Q: A phenylalanine ring stands out amid the aliphatic side chains at this site on the lineage-specific thermal regulator protein from Collinsella.

The target's sequence: MTPSQMLKGVLEGCVLALIGRGETYGYELVGALAACGLPGIAEGTLYPLLMRLEKKGFIASVYRESEVGPRRKYYRITEAGAEEVASFAEEFANLSIVVERALGASQADASNAPEAPGVNDRSEMEGHHA

The starting minibinder, 80 residues long: NKAKDENEPDEDGLWTRAENRALEKIEAQLLEQGKAEVLRRTGVSEEEVEAMSEEAKEAFEMLALLQGFVMLPRAALGLA

Predicted complex (target, then binder):
Amino acid sequence: MTPSQMLKGVLEGCVLALIGRGETYGYELVGALAACGLPGIAEGTLYPLLMRLEKKGFIASVYRESEVGPRRKYYRITEAGAEEVASFAEEFANLSIVVERALGASQADASNAPEAPGVNDRSEMEGHHA
Amino acid sequence: NKAKDENEPDEDGLWTRAENRALEKIEAQLLEQGKAEVLRRTGVSEEEVEAMSEEAKEAFEMLALLQGFVMLPRAALGLA
């Protein structure tokens, strides 16, 4: 119930999802979070999150070699991390439905359907037949 | 709240103190973004929010914060 605990879960899940797009490093993650709508996050704020994700086994560190400059510590997602992203996505799809219902009680089009992303609806049905 | 720093299993890792300070800033950013989106979606003005009862303002702020919480994962997961 605490907003602080919920925020921690959201940030961990989002960072993990961004790492799941491909190997990345802390400064690049700052930019990726800004692109997601959360600018101004210091790299030092991400470090504890990355340590927790690594401790949980959801990401692993890799070092990119550099000829002369400092090496960068890169992170990549593990198989367990990818499963966690899928679980996280499901949880936040459910939360999103609740939020949309609360917002769209009087706006039928916004709250009407479970996650049909504006598609023609004849195929979106989830893992329908391709 | 940040008062529950031992709530996280990591003993005094930066997660408990430094993270809580940073989390306050992030929470404020998400609340601001969420408020903007809730107002945009509902058509409620800031003046109307100001006129709400304290209970309604608390509910509005929670909804705004939750809206901010869902906007970020939507982008990070690549969802439309």

How do they meet?

A: That ring is the target's Phe92, part of a hydrophobic surface covered by the binder's third helix and the following loop. The binder's first helix lies against target Leu7 and Lys8, while binder Trp15 reaches Leu49 and Arg52. All structures and effects on binding here are predictions, presumably reasonable but not measured.

Q: What happens with Arg41→Glu in the binder's first helix and Leu63→Arg in its third?

A: The pair is computed to be neutral, so the start remains the reference, the best design so far. Glu41 gives up the salt bridge to target Glu100 and contacts with Leu103 and Gln107. Arg63 still rests on Leu103, perhaps through its aliphatic stem. The contacts do not explain why the losses cost so little.

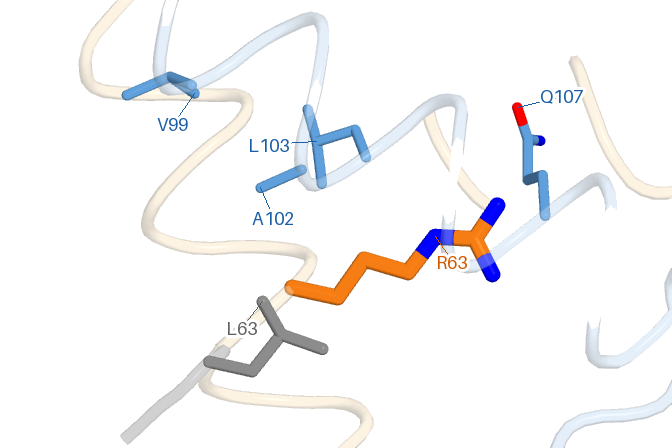
Leu63→Arg near target Val99, Ala102 and Leu103, with the old side chain gray, the new one orange and target residues blue. The close-ups each come from a single predicted structure, whose polar contacts are dashed; the discussion ignores those that don't recur across predictions.

Q: And Met62→Leu in the third helix, with Leu72→Tyr in the following loop?

A: This variant is computed to be unfavorable. Met62 only grazes target Pro3, whereas Leu72 nestles against Cys14, Cys36 and Leu38. Tyrosine may be too bulky there, but the variant has no reliable placement to show it.

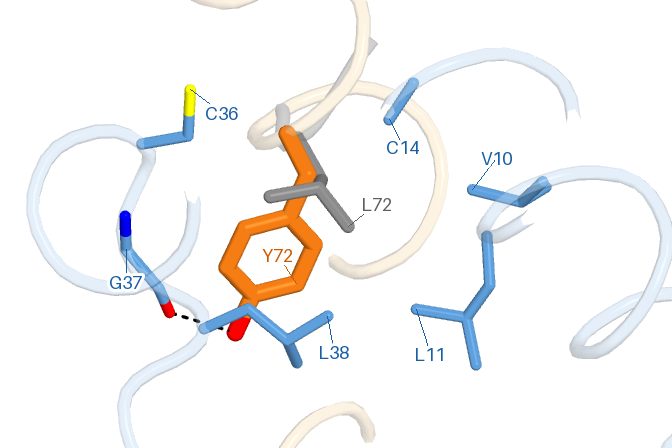
Leu72→Tyr beside target Cys14, Cys36 and Leu38.

Q: What about Glu19→Asp in the first helix and Ala75→Ile in the C-terminal loop?

A: The computed effect is neutral. The shorter Asp19 trades contact with target Pro48 and a salt bridge to Arg52 for a hydrogen bond to Thr45. Ile75 does what alanine does, touching Cys36 and bonding to Arg21 through its backbone.

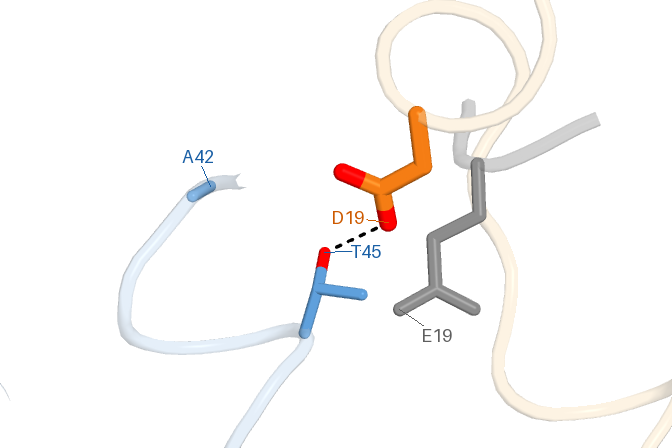
Glu19→Asp near target Ala42 and Thr45, with the old binder superposed on the new pose.

Q: How do Leu63→Trp and Leu66→Phe fare in the third helix?

A: Together they are computed to be unfavorable. Trp63 contacts target Ala102 instead of Leu103, and Phe66 stays on Met6. Binder Asp12 even gains a salt bridge to Lys8, so the contacts offer no clear cause.

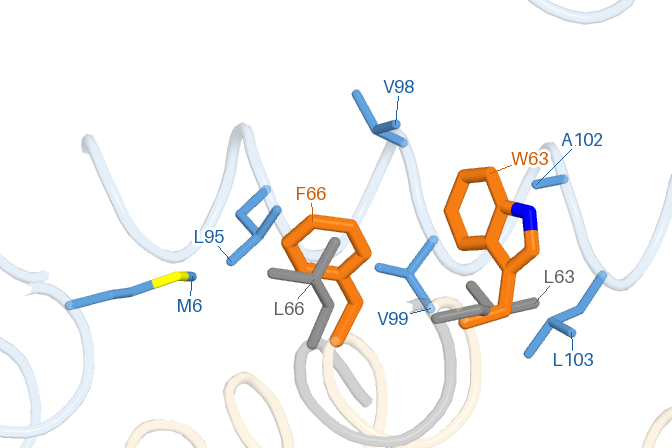
Leu66→Phe and Leu63→Trp with target Met6, Ala102 and Leu103.

Q: What of Gln29→Asn in the first helix, with Ala76→Arg in the C-terminal loop?

A: This is computed to be strongly favorable, and both substitutions enter the reference. Gln29 only brushes target Leu38 and Pro39, while Asn29 hydrogen-bonds to the Gly37 backbone. Arg76 leaves alanine's contacts with Cys14 and Leu18, keeps its backbone bond to Arg21 and adds a bond to the backbone of Ala35, a task suited to a long hydrogen-bond donor. The pose shifts, and binder Leu77 now covers target Cys14, Leu18 and Cys36. Either substitution could contribute.

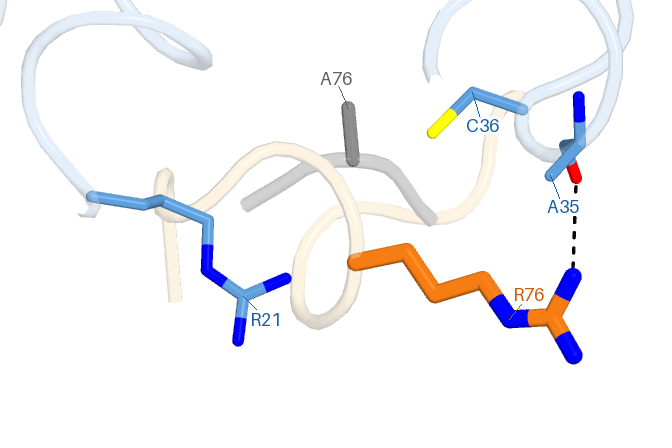
Ala76→Arg with target Arg21, Ala35 and Cys36, the old binder overlaid on the new pose.

Q: Suppose Lys25→Leu in the first helix accompanies Leu77→Tyr in the loop?

A: Against the new reference, that is computed to be unfavorable. Position 25 hardly reaches target Gly40 either way. Tyr77 retains leucine's partners, adding Ala17 and a hydrogen bond to the Cys36 backbone. The added contacts bring no benefit, possibly because leucine's shape fits this patch better.

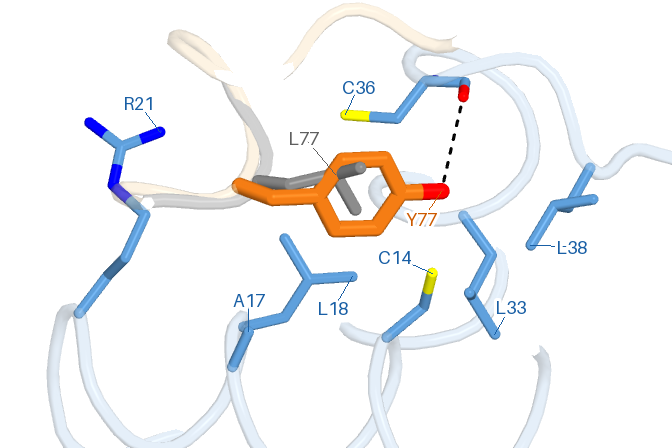
Leu77→Tyr among target Cys14, Ala17, Leu18 and Cys36.

Q: And Leu14→Glu in the N-terminal loop, with Arg76→Ala?

A: The combination is computed to be strongly unfavorable. Glu14 preserves the backbone bond to target Arg52. Ala76 returns to Cys14 and Leu18 and loses the Ala35 bond, while binder Leu23 and Ile26 lose target Leu11. Removing arginine is a plausible cause, though the new charge at 14 may also matter.

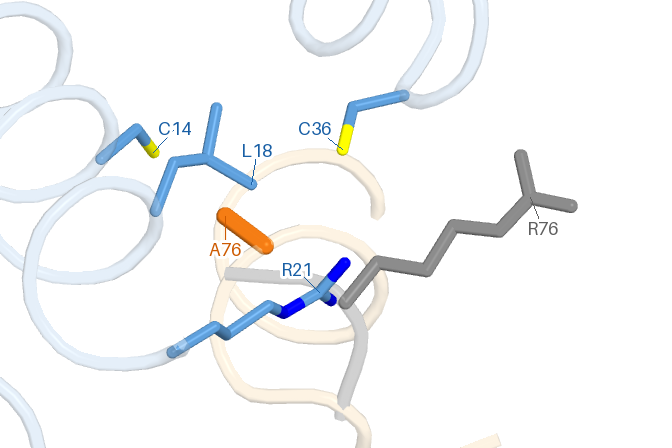
Arg76→Ala near target Cys14, Leu18 and Arg21, with the old binder fitted onto the new pose.

Q: What do Leu63→Phe and Phe69→Ile do in the third helix?

A: They are computed to be favorable, and both carry forward into the reference. Where Leu63 only skims target Val99 and Leu103, Phe63 lies against both and Ala102, its flat ring apparently spanning that helix face. Ile69 keeps target Val10 and Phe92 but exchanges Phe88 and Leu95 for Met6 and Leu7. Binder Asp10 and Asp12 gain salt bridges to Lys8, and Asn29 loses its Gly37 bond. The credit belongs to the pair.

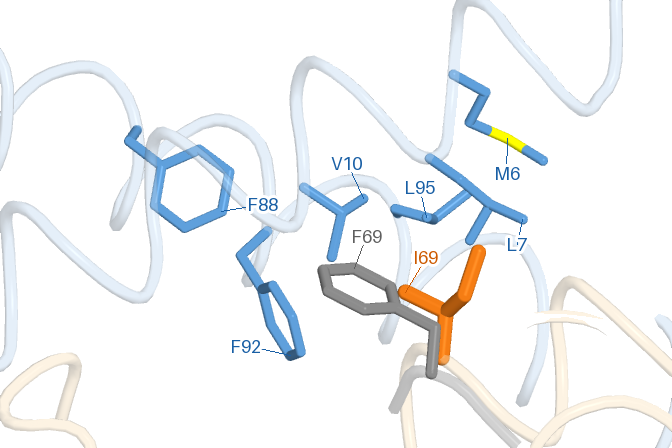
Phe69→Ile among target Met6, Leu7, Val10 and Phe92.

Q: How about Leu30→Tyr in the first helix and Leu79→Trp near the C-terminus?

A: That variant is computed to be strongly unfavorable, and its binding mode is uncertain. In the reference, Leu30 scarcely meets the target, while Leu79 sits against Ala17, Phe88, Ala89 and Phe92. An indole might overfill that space.

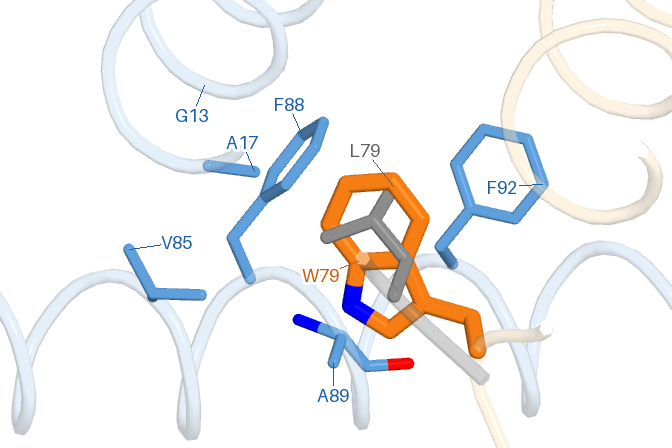
Leu79→Trp near target Ala17, Phe88 and Phe92, with the variant superposed on the reference pose.

Q: What follows from Gln67→Ser in the third helix and Pro73→Ala in the loop?

A: The result is computed to be strongly unfavorable. The shorter Ser67 nearly loses target Val99, and position 73 moves from Cys36 to Phe92. Binder Arg76 loses its bonds to Arg21 and Ala35, which suggests that proline's rigidity helps hold the loop in place.

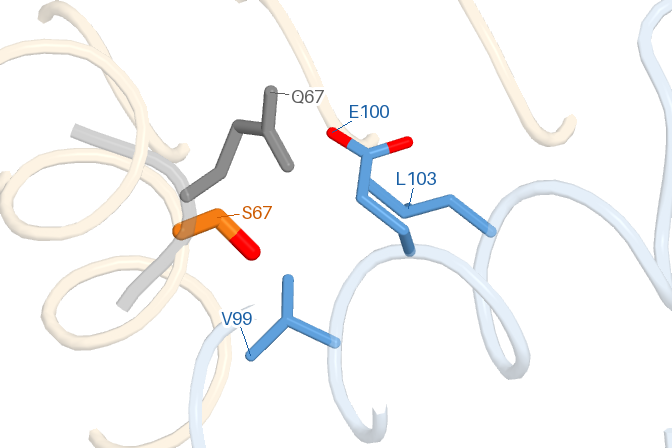
Gln67→Ser beside target Val99, Glu100 and Leu103.

Q: And Thr42→Ser in the first helix, with Gly78→Asp in the loop?

A: These are computed to be strongly unfavorable too. Position 42 stays at the fringe, near target Ser106. Asp78 presses on Arg21, which glycine hardly touches, and binder Arg76 loses its backbone bond to that residue. Despite the complementary charge, a side chain here may distort the loop.

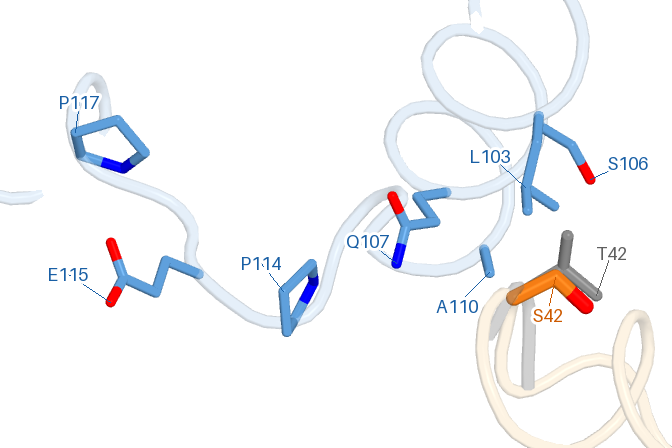
Thr42→Ser near target Leu103, Ser106 and Gln107.

Q: What if Asn29→Gln is combined with Pro73→Ile?

A: It is computed to be strongly unfavorable, with no dependable pose. In the reference, Asn29 is by now peripheral, and Pro73 rests on target Cys36. Losing proline's backbone constraint would fit both replacements at 73, although neither comes alone.

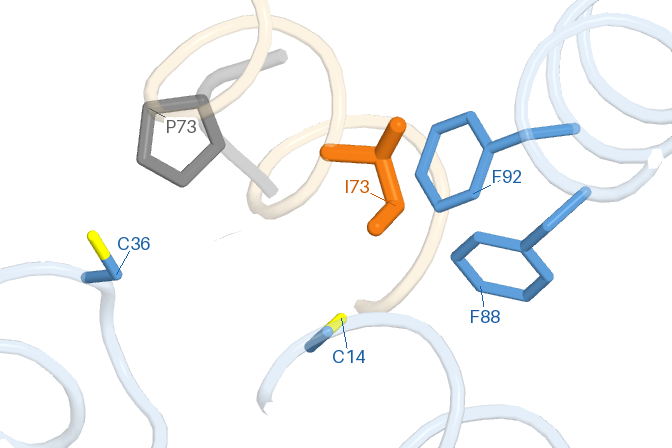
Pro73→Ile near target Cys14, Cys36 and Phe92, with the variant overlaid on the reference pose.

Q: How does Met52→Trp, in a connecting loop, fare with Ile69→Ser?

A: The pair is computed to be strongly unfavorable, and the complex cannot be placed with confidence. Binder Met52 has no lasting target contact, but Ile69 sits among Met6, Leu7, Val10 and Phe92. A small polar serine would presumably leave that greasy surface poorly filled.

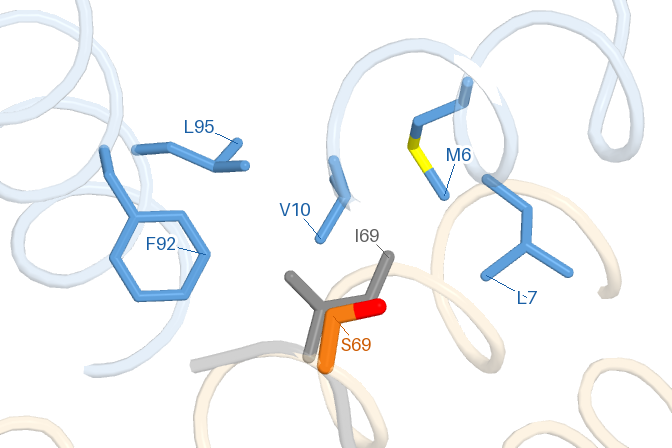
Ile69→Ser with target Met6, Leu7, Val10 and Phe92.

Q: What about Phe63→Leu together with Arg76→Ala?

A: Restoring these starting residues is computed to be strongly unfavorable. Leu63 keeps target Leu103 but loses Val99 and Ala102. Ala76 touches Cys14 in place of Arg21, Ala35 and Cys36. Both patches lose contacts, so the cost cannot be divided between them.

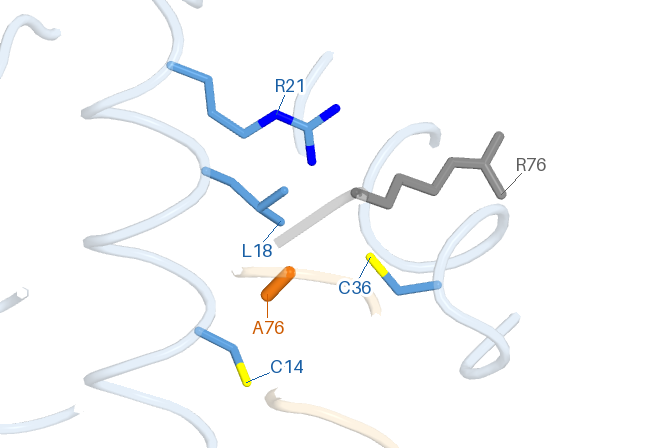
Arg76→Ala beside target Cys14, Arg21 and Cys36, with the old binder aligned to the new pose.

Q: And the loop substitutions Asp12→Gln and Leu72→Trp?

A: They are computed to be strongly unfavorable, leaving no trustworthy pose. Neutral glutamine cannot reproduce Asp12's salt bridge to target Lys8. Leu72 lies on the target's loop at Gly37 and Leu38, where tryptophan, like tyrosine earlier, may be too large.

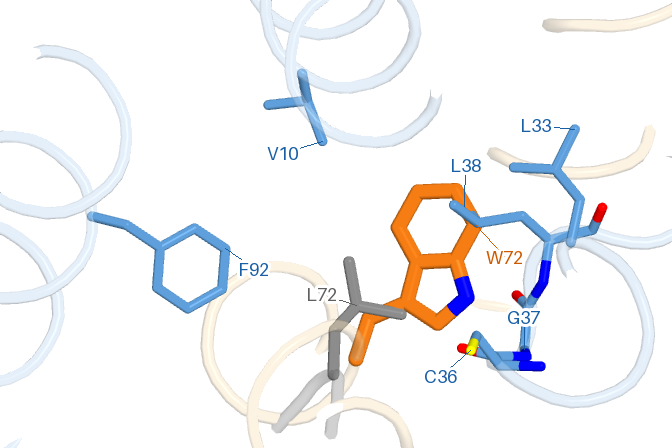
Leu72→Trp near target Cys36, Gly37 and Leu38, with the variant placed on the reference pose.

Q: What comes of Glu19→Trp with Phe63→Ser?

A: This variant is computed to be strongly unfavorable. Trp19 lies against target Leu11, Thr45 and Leu49 but lacks glutamate's salt bridge to Arg52 and hydrogen bond to the Leu49 backbone. Ser63 makes no stable contact where phenylalanine covers a hydrophobic patch. Both losses plausibly count.

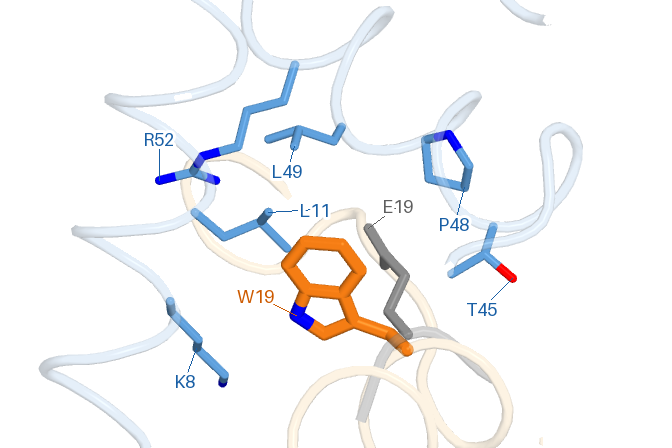
Glu19→Trp among target Leu11, Thr45, Leu49 and Arg52.

Q: How about Thr42→Ser paired with Ile69→Phe?

A: Their joint effect is computed to be strongly unfavorable. Ser42 remains marginal. Phe69 regains target Phe88 and Leu95 but gives up Leu7, and binder Leu72 loses Leu38. Isoleucine may fit better, yet both variants containing Ser42 fare badly, so the ring cannot take sole blame.

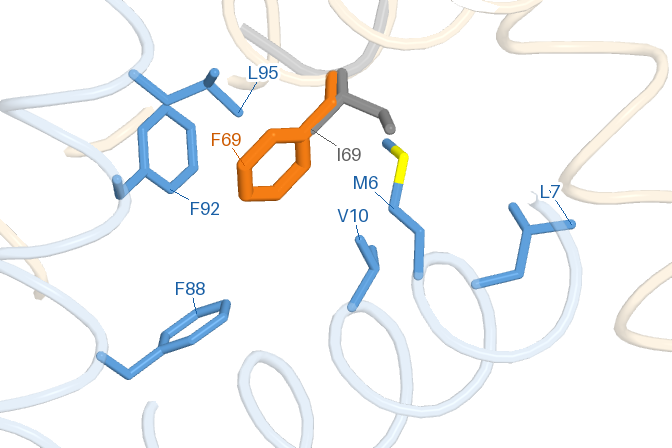
Ile69→Phe with target Leu7, Phe88, Phe92 and Leu95.

Q: What do Arg41→Asp and Leu77→Ile bring?

A: They are computed to be unfavorable. Asp41 loses the salt bridge to target Glu100 and the hydrogen bonds to Gln107. Ile77 keeps Cys14 and Cys36 but meets Leu18 through a backbone hydrogen bond instead of packing. Since an acid at 41 is tolerated in an earlier variant, the altered branching at 77 may matter, or Arg41 may count for more in this pose.

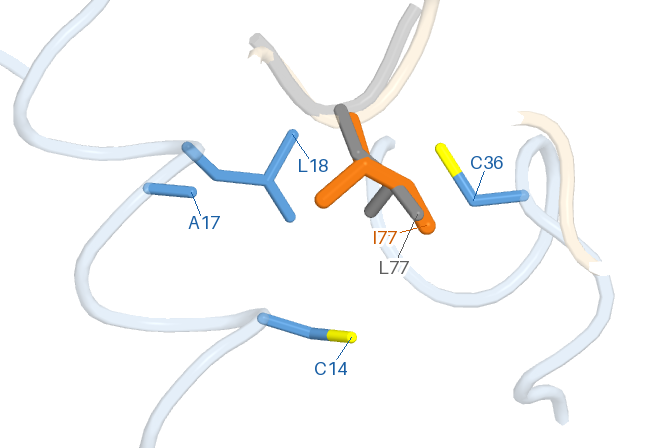
Leu77→Ile beside target Cys14, Leu18 and Cys36.

Q: And Glu27→Gln in the first helix, with Arg76→Val?

A: That is computed to be strongly unfavorable. Position 27 stays on target Leu7. Val76 contacts Cys14, Leu18 and Cys36 and keeps the backbone bond to Arg21, but loses the Ala35 bond. As with alanine, hydrophobic contact seems a poor replacement for arginine's polar reach.

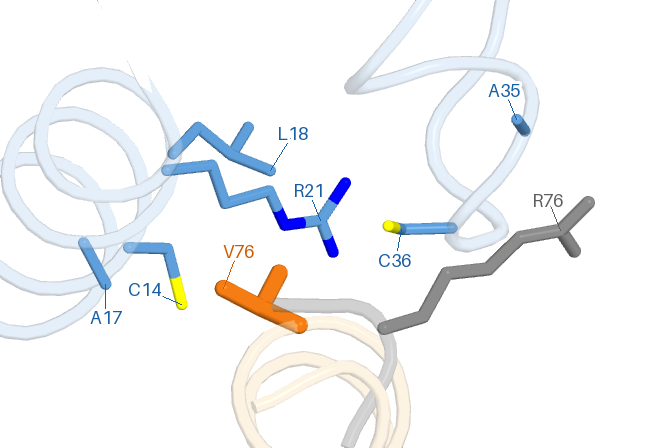
Arg76→Val among target Cys14, Leu18, Arg21 and Ala35.

Q: Which design comes out best overall?

A: The one carrying Gln29→Asn, Leu63→Phe, Phe69→Ile and Ala76→Arg. It is computed to be far more favorable than the start, with a confidently predicted interface.

Its sequence: NKAKDENEPDEDGLWTRAENRALEKIEANLLEQGKAEVLRRTGVSEEEVEAMSEEAKEAFEMFALLQGIVMLPRARLGLA

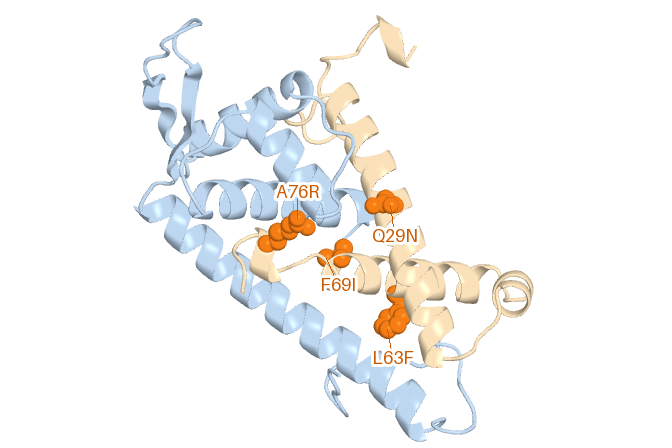
The whole final complex, with the target pale blue, the binder pale orange and side chains that differ from the start as orange spheres.

Q: What does this target want from a binder?

A: The predictions favor a well-fitted hydrophobic center with polar anchors around it, although paired substitutions make each individual preference an inference. On the binder's third helix, they favor phenylalanine at 63 over target Val99, Ala102 and Leu103, and isoleucine at 69 against Met6, Leu7, Val10 and Phe92. In the following loop, they favor leucines at 72, 77 and 79, proline at 73, glycine at 78, and especially arginine at 76 reaching the target's Ala35 backbone.

Elsewhere in the modelled interface, binder Trp15, never varied, lies against target Leu11 and Leu49. Binder Asp10 and Asp12 pair with target Lys8, Glu19 with Arg52, and Arg41 with Glu100, though the starting design tolerates losing the last two bridges.

The predictions disfavor variants with bulky aromatics in place of the C-terminal loop's leucines, serine at 63 or 69, small hydrophobic residues at 76, or replacements for that loop's proline and glycine.